Mutating a Nanobody Against a Bacterial Hemerythrin-like Protein

The target was a bacterial hemerythrin-like domain-containing protein, or possibly one domain of it: MLSCDNKTREVFMSFLGKMFGGGQSEPKNEERSFPLDQGLAAFFQQDHRNCDLDYAELEAALGTGNEEEIKEKWQRFDKNMRRHFEMEEKEFFPQFEQKTGMTQGGPTFVMRMEHARMCVVLEQMAALIEEGQYEEVRNQGDTLLMLAQQHNVKEEGMLYPMAGQHLAQEWSEISESLKRYLD

The starting binder was a nanobody of 122 residues: QVQLVESGGGSVQAGGSLRLSCAASGSIFRINDAGWYRQAPGKQRELVAAIFSGGSIYYADFVKGRFTISRDNAKNTVYLQMNSLKPEDTAVYYCKALISRIGDPGDSSHYWGQGTQVTVSS

Here is the predicted structure of the unmutated complex.
Amino acid sequence: MLSCDNKTREVFMSFLGKMFGGGQSEPKNEERSFPLDQGLAAFFQQDHRNCDLDYAELEAALGTGNEEEIKEKWQRFDKNMRRHFEMEEKEFFPQFEQKTGMTQGGPTFVMRMEHARMCVVLEQMAALIEEGQYEEVRNQGDTLLMLAQQHNVKEEGMLYPMAGQHLAQEWSEISESLKRYLD
Amino acid sequence: QVQLVESGGGSVQAGGSLRLSCAASGSIFRINDAGWYRQAPGKQRELVAAIFSGGSIYYADFVKGRFTISRDNAKNTVYLQMNSLKPEDTAVYYCKALISRIGDPGDSSHYWGQGTQVTVSS
Repeated sequence: MLSCDNKTREVFMSFLGKMFGGGQSEPKNEERSFPLDQGLAAFFQQDHRNCDLDYAELEAALGTGNEEEIKEKWQRFDKNMRRHFEMEEKEFFPQFEQKTGMTQGGPTFVMRMEHARMCVVLEQMAALIEEGQYEEVRNQGDTLLMLAQQHNVKEEGMLYPMAGQHLAQEWSEISESLKRYLD
Repeated sequence: QVQLVESGGGSVQAGGSLRLSCAASGSIFRINDAGWYRQAPGKQRELVAAIFSGGSIYYADFVKGRFTISRDNAKNTVYLQMNSLKPEDTAVYYCKALISRIGDPGDSSHYWGQGTQVTVSS
């Protein structure tokens, strides 16, 4: 059972605020997009926001108790999370590893391991969805959000900016390969 | 609140050496991934070197062979040894690090130091 300490609640509330809060600038992260023309860092950062929106819709659906809506939002979220991992692991990380020589012990190795851990949680949530145990889905979802935020901070803070600079010449090839994931 | 504190900057003649240090304040914090960045007047901040918690090290092309990044986990400190300095290395050097609280790796964020000036004269 998720421990409901104040820190966990504050992180969760902050995450929701980021997804639906607005600043003075246009809140681009409130809509899904695939900015292939804006470089590697912008593309993958936006896809984190796309997944955040998918999760928010799932969370809202869980509150309704409507089985069909819950399954629809779950399938969309699960598919797009796995698509995000696949795009990174198949199209981005290998190029970065080849360019930099950082493989085992590097940031992309750690990210692959964290993707695998999040996929274990996704499978647990899928089973709970099938059993109709929506309160437990929500508890596992809180765990997933914590893992995802920790993961995304690492990517957005150093890995993505670094990769965007060092793979700038390769981005046209990478972005072309990413199109097949975005149907 | 945690702070990253850089030290070791200063003025040196071309061909000289400097060693920069970056330490996290507070015994309950750990530096994980870290990097050194620099910003010359009128230019954008650029990555110089990075060291990752898994042991891998990255160097920008312009500094390979002259600079060495390292860490001392017991001192919770990251270093940049800069040798064969050139006037074009003149910049403010910043440390950026992923810092976590001991015992709670889920509570982590990136922090910037305030920067240390490096000036290399001809």

Numbering runs sequentially along each chain, not by an antibody scheme. The site comprised the target's loop around M102 and G105 and nearby helical surface, including P107, V153, K154, G157, M158, M162 and H166. The binder's CDR2 lay against the loop and the methionines, while CDR3 covered V153 to M158.

All structures and effects came from computational predictions of the interface, not from measurement. Each variant was compared with its parent, the best design up to that point, and every mutation was in the binder.

Variant 1. S56Y and Y58V were made in CDR2. S56 had touched target M102 and hydrogen-bonded to the backbone of Q104, G105 and G106; Y58 had rested on target T100, M102, M162 and H166, hydrogen-bonding to the histidine. The calculation strongly disfavored the pair. No reliable binding geometry emerged, perhaps through crowding at 56, loss of the ring at 58, or both.

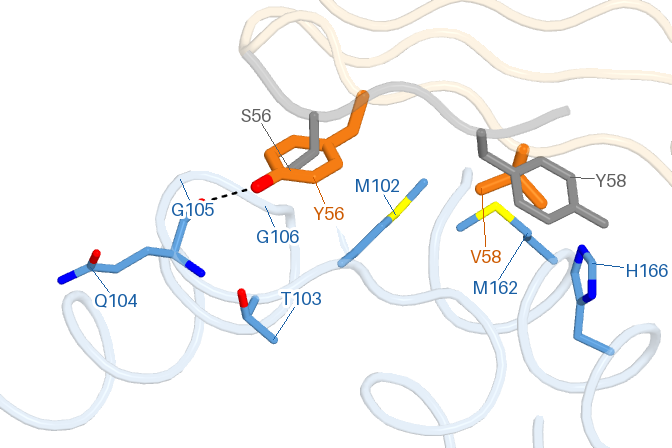
S56Y and Y58V near target M102, G105, M162 and H166, with old side chains gray, new ones orange and target residues blue. Dashes in these pictures mark polar contacts in a single prediction; only those that persist from model to model count as bonds in the text.

Variant 2. G106F added a ring in CDR3, where the glycine had only grazed target Q150. It was disfavored. The phenylalanine reached target M146, L147 and Q150, and both its backbone and binder S108 hydrogen-bonded to Q150. However, binder S56 lost its bond to target Q104 and binder K96 its packing against M158, so the added contacts may have cost fit elsewhere.

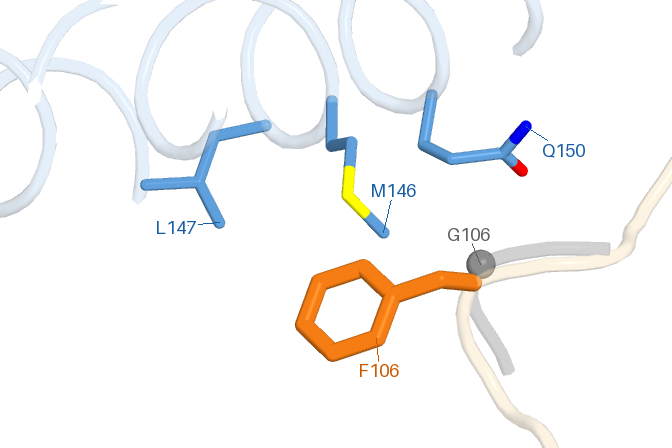
G106F beside target M146, L147 and Q150.

Variant 3. D107E and H110F were combined in CDR3. D107 had no consistent contact, whereas H110 lay over target V153, K154, G157 and M158. The calculation favored this variant, which became the parent. F110 covered the same patch, E107 brushed target Q150, and binder S108 gained hydrogen bonds to Q150, although K96 stopped packing against M158. A nonpolar ring plausibly suited this largely nonpolar patch, but either mutation could have contributed.

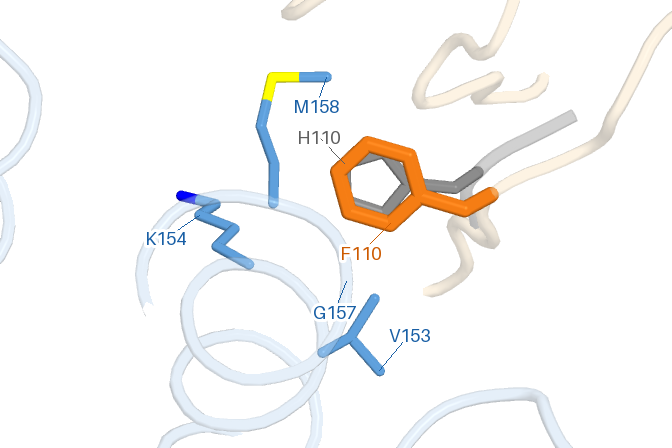
H110F over target V153, K154, G157 and M158.

Variant 4. Y58F removed the hydroxyl from the ring beside target H166, and F110Y added one to the ring over target V153 to M158. The calculation was essentially indifferent, and the parent was retained. Both rings kept their neighbors, though the hydrogen bond to H166 disappeared. Unless the effects canceled, the rings mattered more than the hydroxyls.

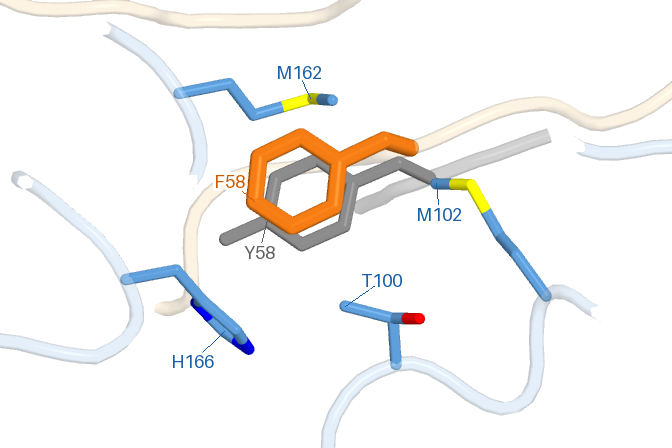
Y58F among target T100, M102, M162 and H166.

Variant 5. F52S was paired with S108T. F52, in CDR2, had sat among target M102, P107, M158 and M162, and S108 had hydrogen-bonded to target Q150. This combination was heavily disfavored, and the binder could not be placed with confidence. Serine probably left a hydrophobic hollow unfilled, although the threonine's share was unknown.

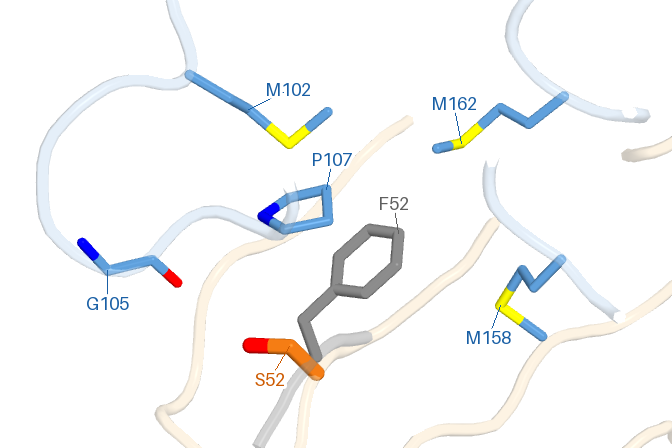
F52S near target M102, P107, M158 and M162, with the variant superimposed on the parent's pose.

Variant 6. G35N altered a CDR1 glycine that had only skimmed target M158. The calculation strongly disfavored it and gave no dependable complex. So faint a contact did not explain the result; there may simply have been no room for asparagine.

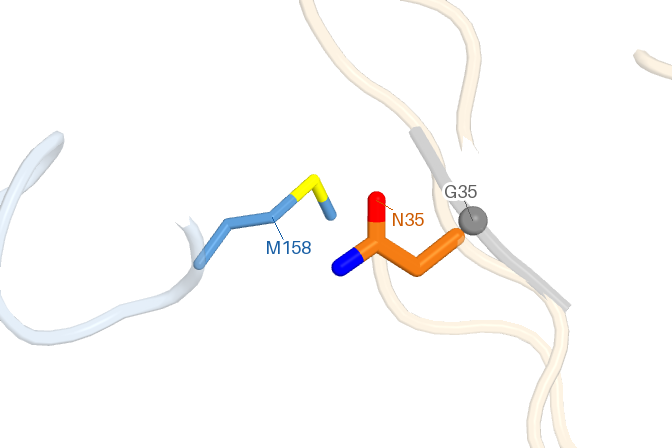
G35N near target M158, with the variant superimposed on the parent's pose.

Variant 7. S56G and I57T changed neighbors in CDR2. S56 had touched target M102 and bonded to the backbone of G105 and G106, while I57 had only brushed M102. The pair was strongly favored and was carried forward. G56 kept the backbone-to-backbone hydrogen bond with target G105, and T57 remained peripheral. In CDR3, P105 gained a backbone bond to target Q150, while S108 lost its bonds there and F110 its contact with K154. These contacts did not obviously explain the gain. Glycine may have eased the approach to the target loop, but it was not tested alone.

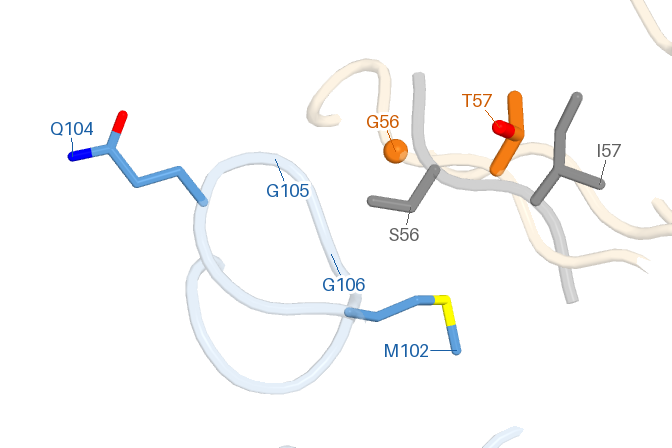
S56G and I57T beside target M102, Q104, G105 and G106.

Variant 8. F52K placed a charge among the target's methionines, and F110H restored the original residue over target V153, G157 and M158. The result was sharply disfavored, with no trustworthy docking arrangement. Since the starting design had accommodated H110, the likelier cause was lysine in nonpolar surroundings.

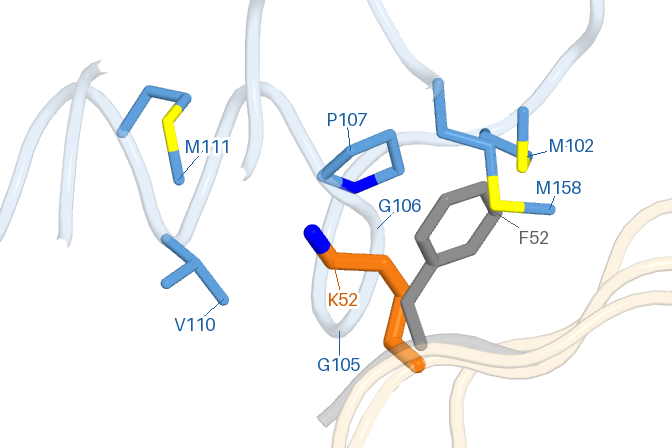
F52K near target M102, P107, V110 and M158, with the variant superimposed on the parent's pose.

Variant 9. Y58A and F110L removed two rings, one contacting target M102, M162 and H166, the other V153, G157 and M158. The calculation disfavored this by a wide margin. A58 retained only M162, and L110 only G157. The binder shifted: its P105 lost the bond to target Q150, D33 met M158, and the backbones of L47 and Y59 bonded to Q165 and H166, respectively. The smaller side chains apparently could not maintain the original seating.

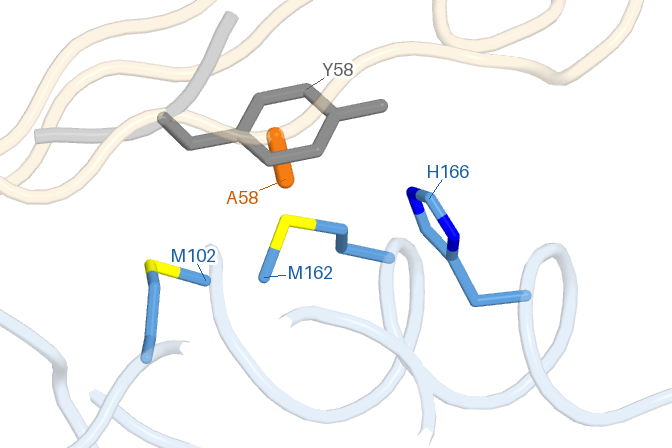
Y58A beside target M102, M162 and H166.

Variant 10. L98F enlarged a CDR3 residue that had leaned on target K154. Favored by the calculation, it became the new parent. F98 spanned target Q150, V153 and K154; binder P105 also gained contact with M146, and F110 regained K154. The broader ring probably filled space along the helix, against the valine and the aliphatic parts of glutamine and lysine.

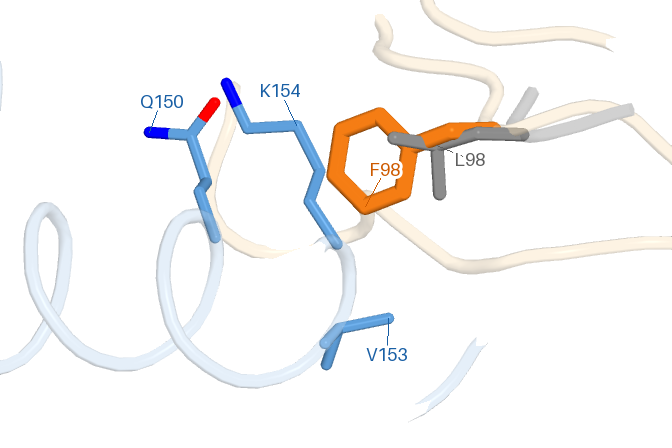
L98F against target Q150, V153 and K154.

Variant 11. G54Y was combined with Y58I. G54 had lain at the fringe of target G105 and V110, and Y58 against M102, M162 and H166. The variant was strongly disfavored. Y54 pressed against G105 and V110, and I58 added target F96 and T100 to its neighbors, but the bond to H166 vanished and binder P105 left M146. Bulk near the target loop or loss of the flat ring at 58 may have outweighed the new contacts.

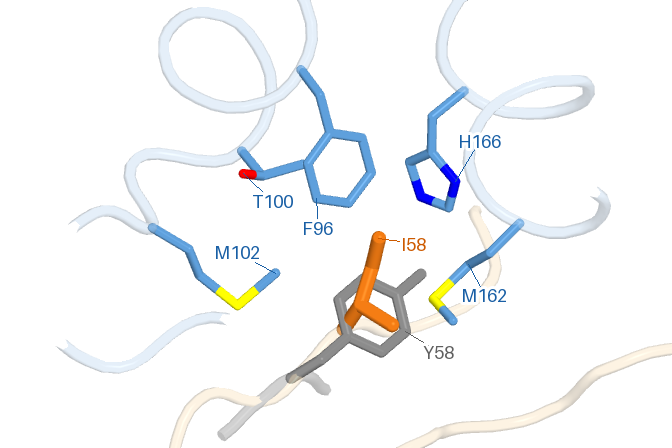
Y58I among target F96, T100, M102, M162 and H166.

Variant 12. F52M replaced the ring next to target P107 and the methionines, while S109R lengthened a residue that had scarcely reached target V153. The calculation weighed heavily against the pair, and the complex was left uncertain. Hydrophobicity alone may not have sufficed at 52, though the arginine could also have interfered.

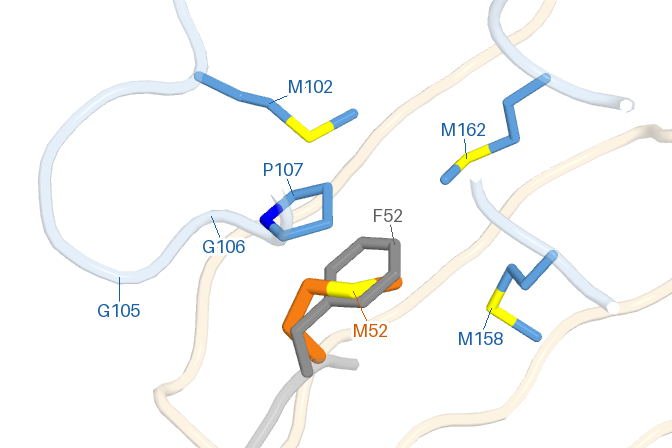
F52M near target M102, P107, M158 and M162.

Variant 13. F52G and Y58H altered both CDR2 rings that shared target M102 and M162. This variant, too, was strongly disfavored and lacked a credible bound position. Deleting one ring and making the other smaller and more polar presumably left the methionines poorly covered.

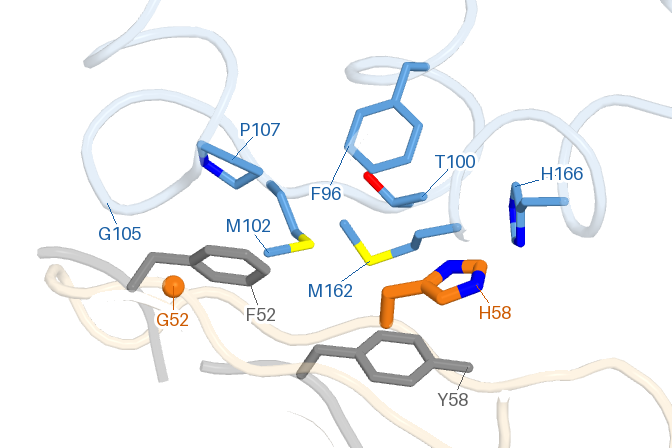
F52G and Y58H near target M102, P107, M162 and H166.

Variant 14. S108Y changed a CDR3 serine whose backbone, in this parent, hydrogen-bonded to target Q149. The mutation was markedly disfavored. Tyrosine lay against target Q150, and the Q149 bond was gone, suggesting that its bulk had disturbed the loop's placement.

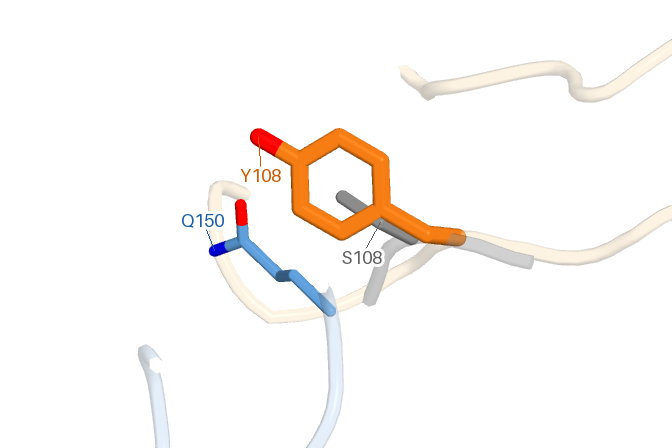
S108Y beside target Q150.

Variant 15. N32K changed a CDR1 residue in marginal contact with target K154, and F52A truncated the ring among the target's methionines. The calculation strongly disfavored them and settled on no reliable complex. An emptied hollow was a likely cause, possibly compounded by repulsion between binder K32 and target K154.

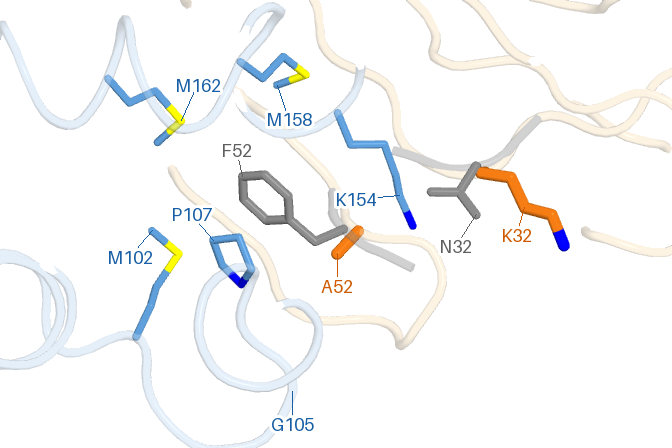
F52A and N32K near target M102, P107, K154, M158 and M162, with the variant superimposed on the parent's pose.

Variant 16. D33Q and G55S altered residues that had lightly touched target K154 and G105, respectively. The pair was disfavored. Q33 made fuller contact with K154, while S55 stayed marginal. Removing a negative charge near the lysine, or a flexible glycine from CDR2, might have been responsible.

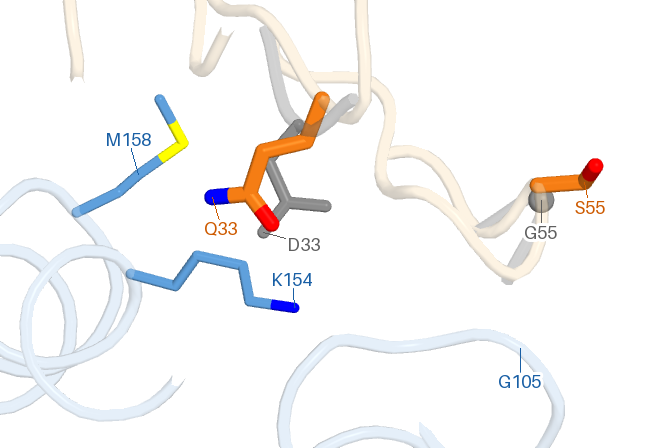
D33Q and G55S near target G105, K154 and M158.

Variant 17. F98W enlarged the ring lying on target Q150, V153 and K154. It was strongly disfavored by the calculation. Tryptophan touched the same residues, and binder G106 gained a backbone bond to target Q150, but binder P105 lost M146. The indole was probably too large, displacing the nearby loop.

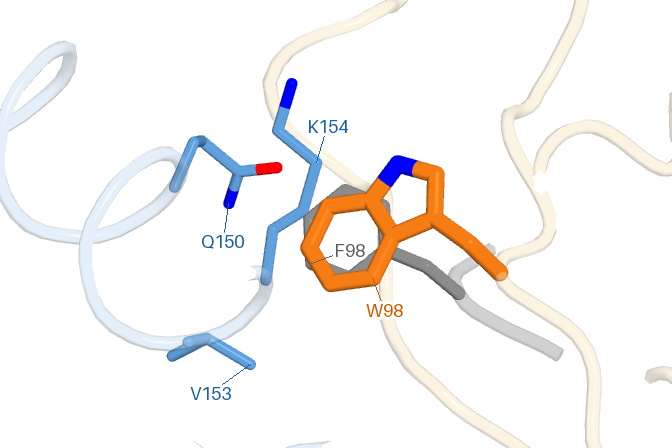
F98W against target Q150, V153 and K154.

The best design was variant 10, which carried S56G, I57T, L98F, D107E and H110F. It had a confidently modelled interface and was strongly favored over the start: QVQLVESGGGSVQAGGSLRLSCAASGSIFRINDAGWYRQAPGKQRELVAAIFSGGGTYYADFVKGRFTISRDNAKNTVYLQMNSLKPEDTAVYYCKAFISRIGDPGESSFYWGQGTQVTVSS

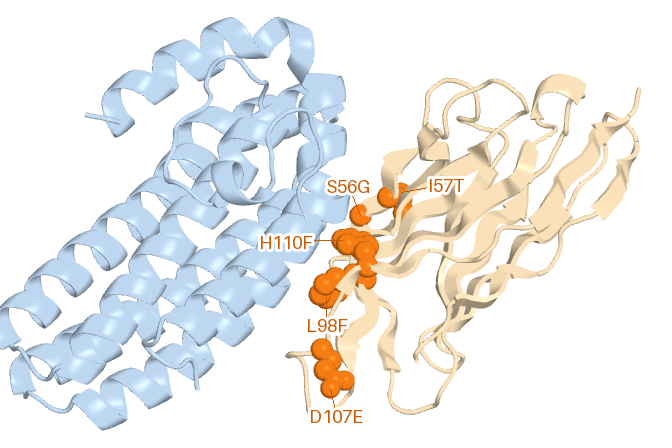
The final complex, with the target pale blue, the binder pale orange and side chains that differ from the start as orange spheres.

For this target, the predictions favored aromatic rings of suitable size over the methionine-rich patch and adjoining helix. Binder F52 sat among target M102, P107, M158 and M162, and every variant replacing it lost a reliable complex, although each carried a second mutation. Position 58 appeared to need tyrosine or phenylalanine against target M102, M162 and H166. Phenylalanine suited position 98 better than leucine or tryptophan, and phenylalanine or tyrosine suited 110, over target V153 to M158.

Around these rings, binder L47 contacted target M162 and P105 contacted M146, while hydrogen bonds joined binder G56 to target G105, K96 to G157 and S108 to Q149. The predictions favored glycine at 56 together with threonine at 57, and keeping binder positions 35, 106 and 108 small, probably also 54 and 55. They argued against giving up the central rings, or adding peripheral bulk merely to touch more of the target.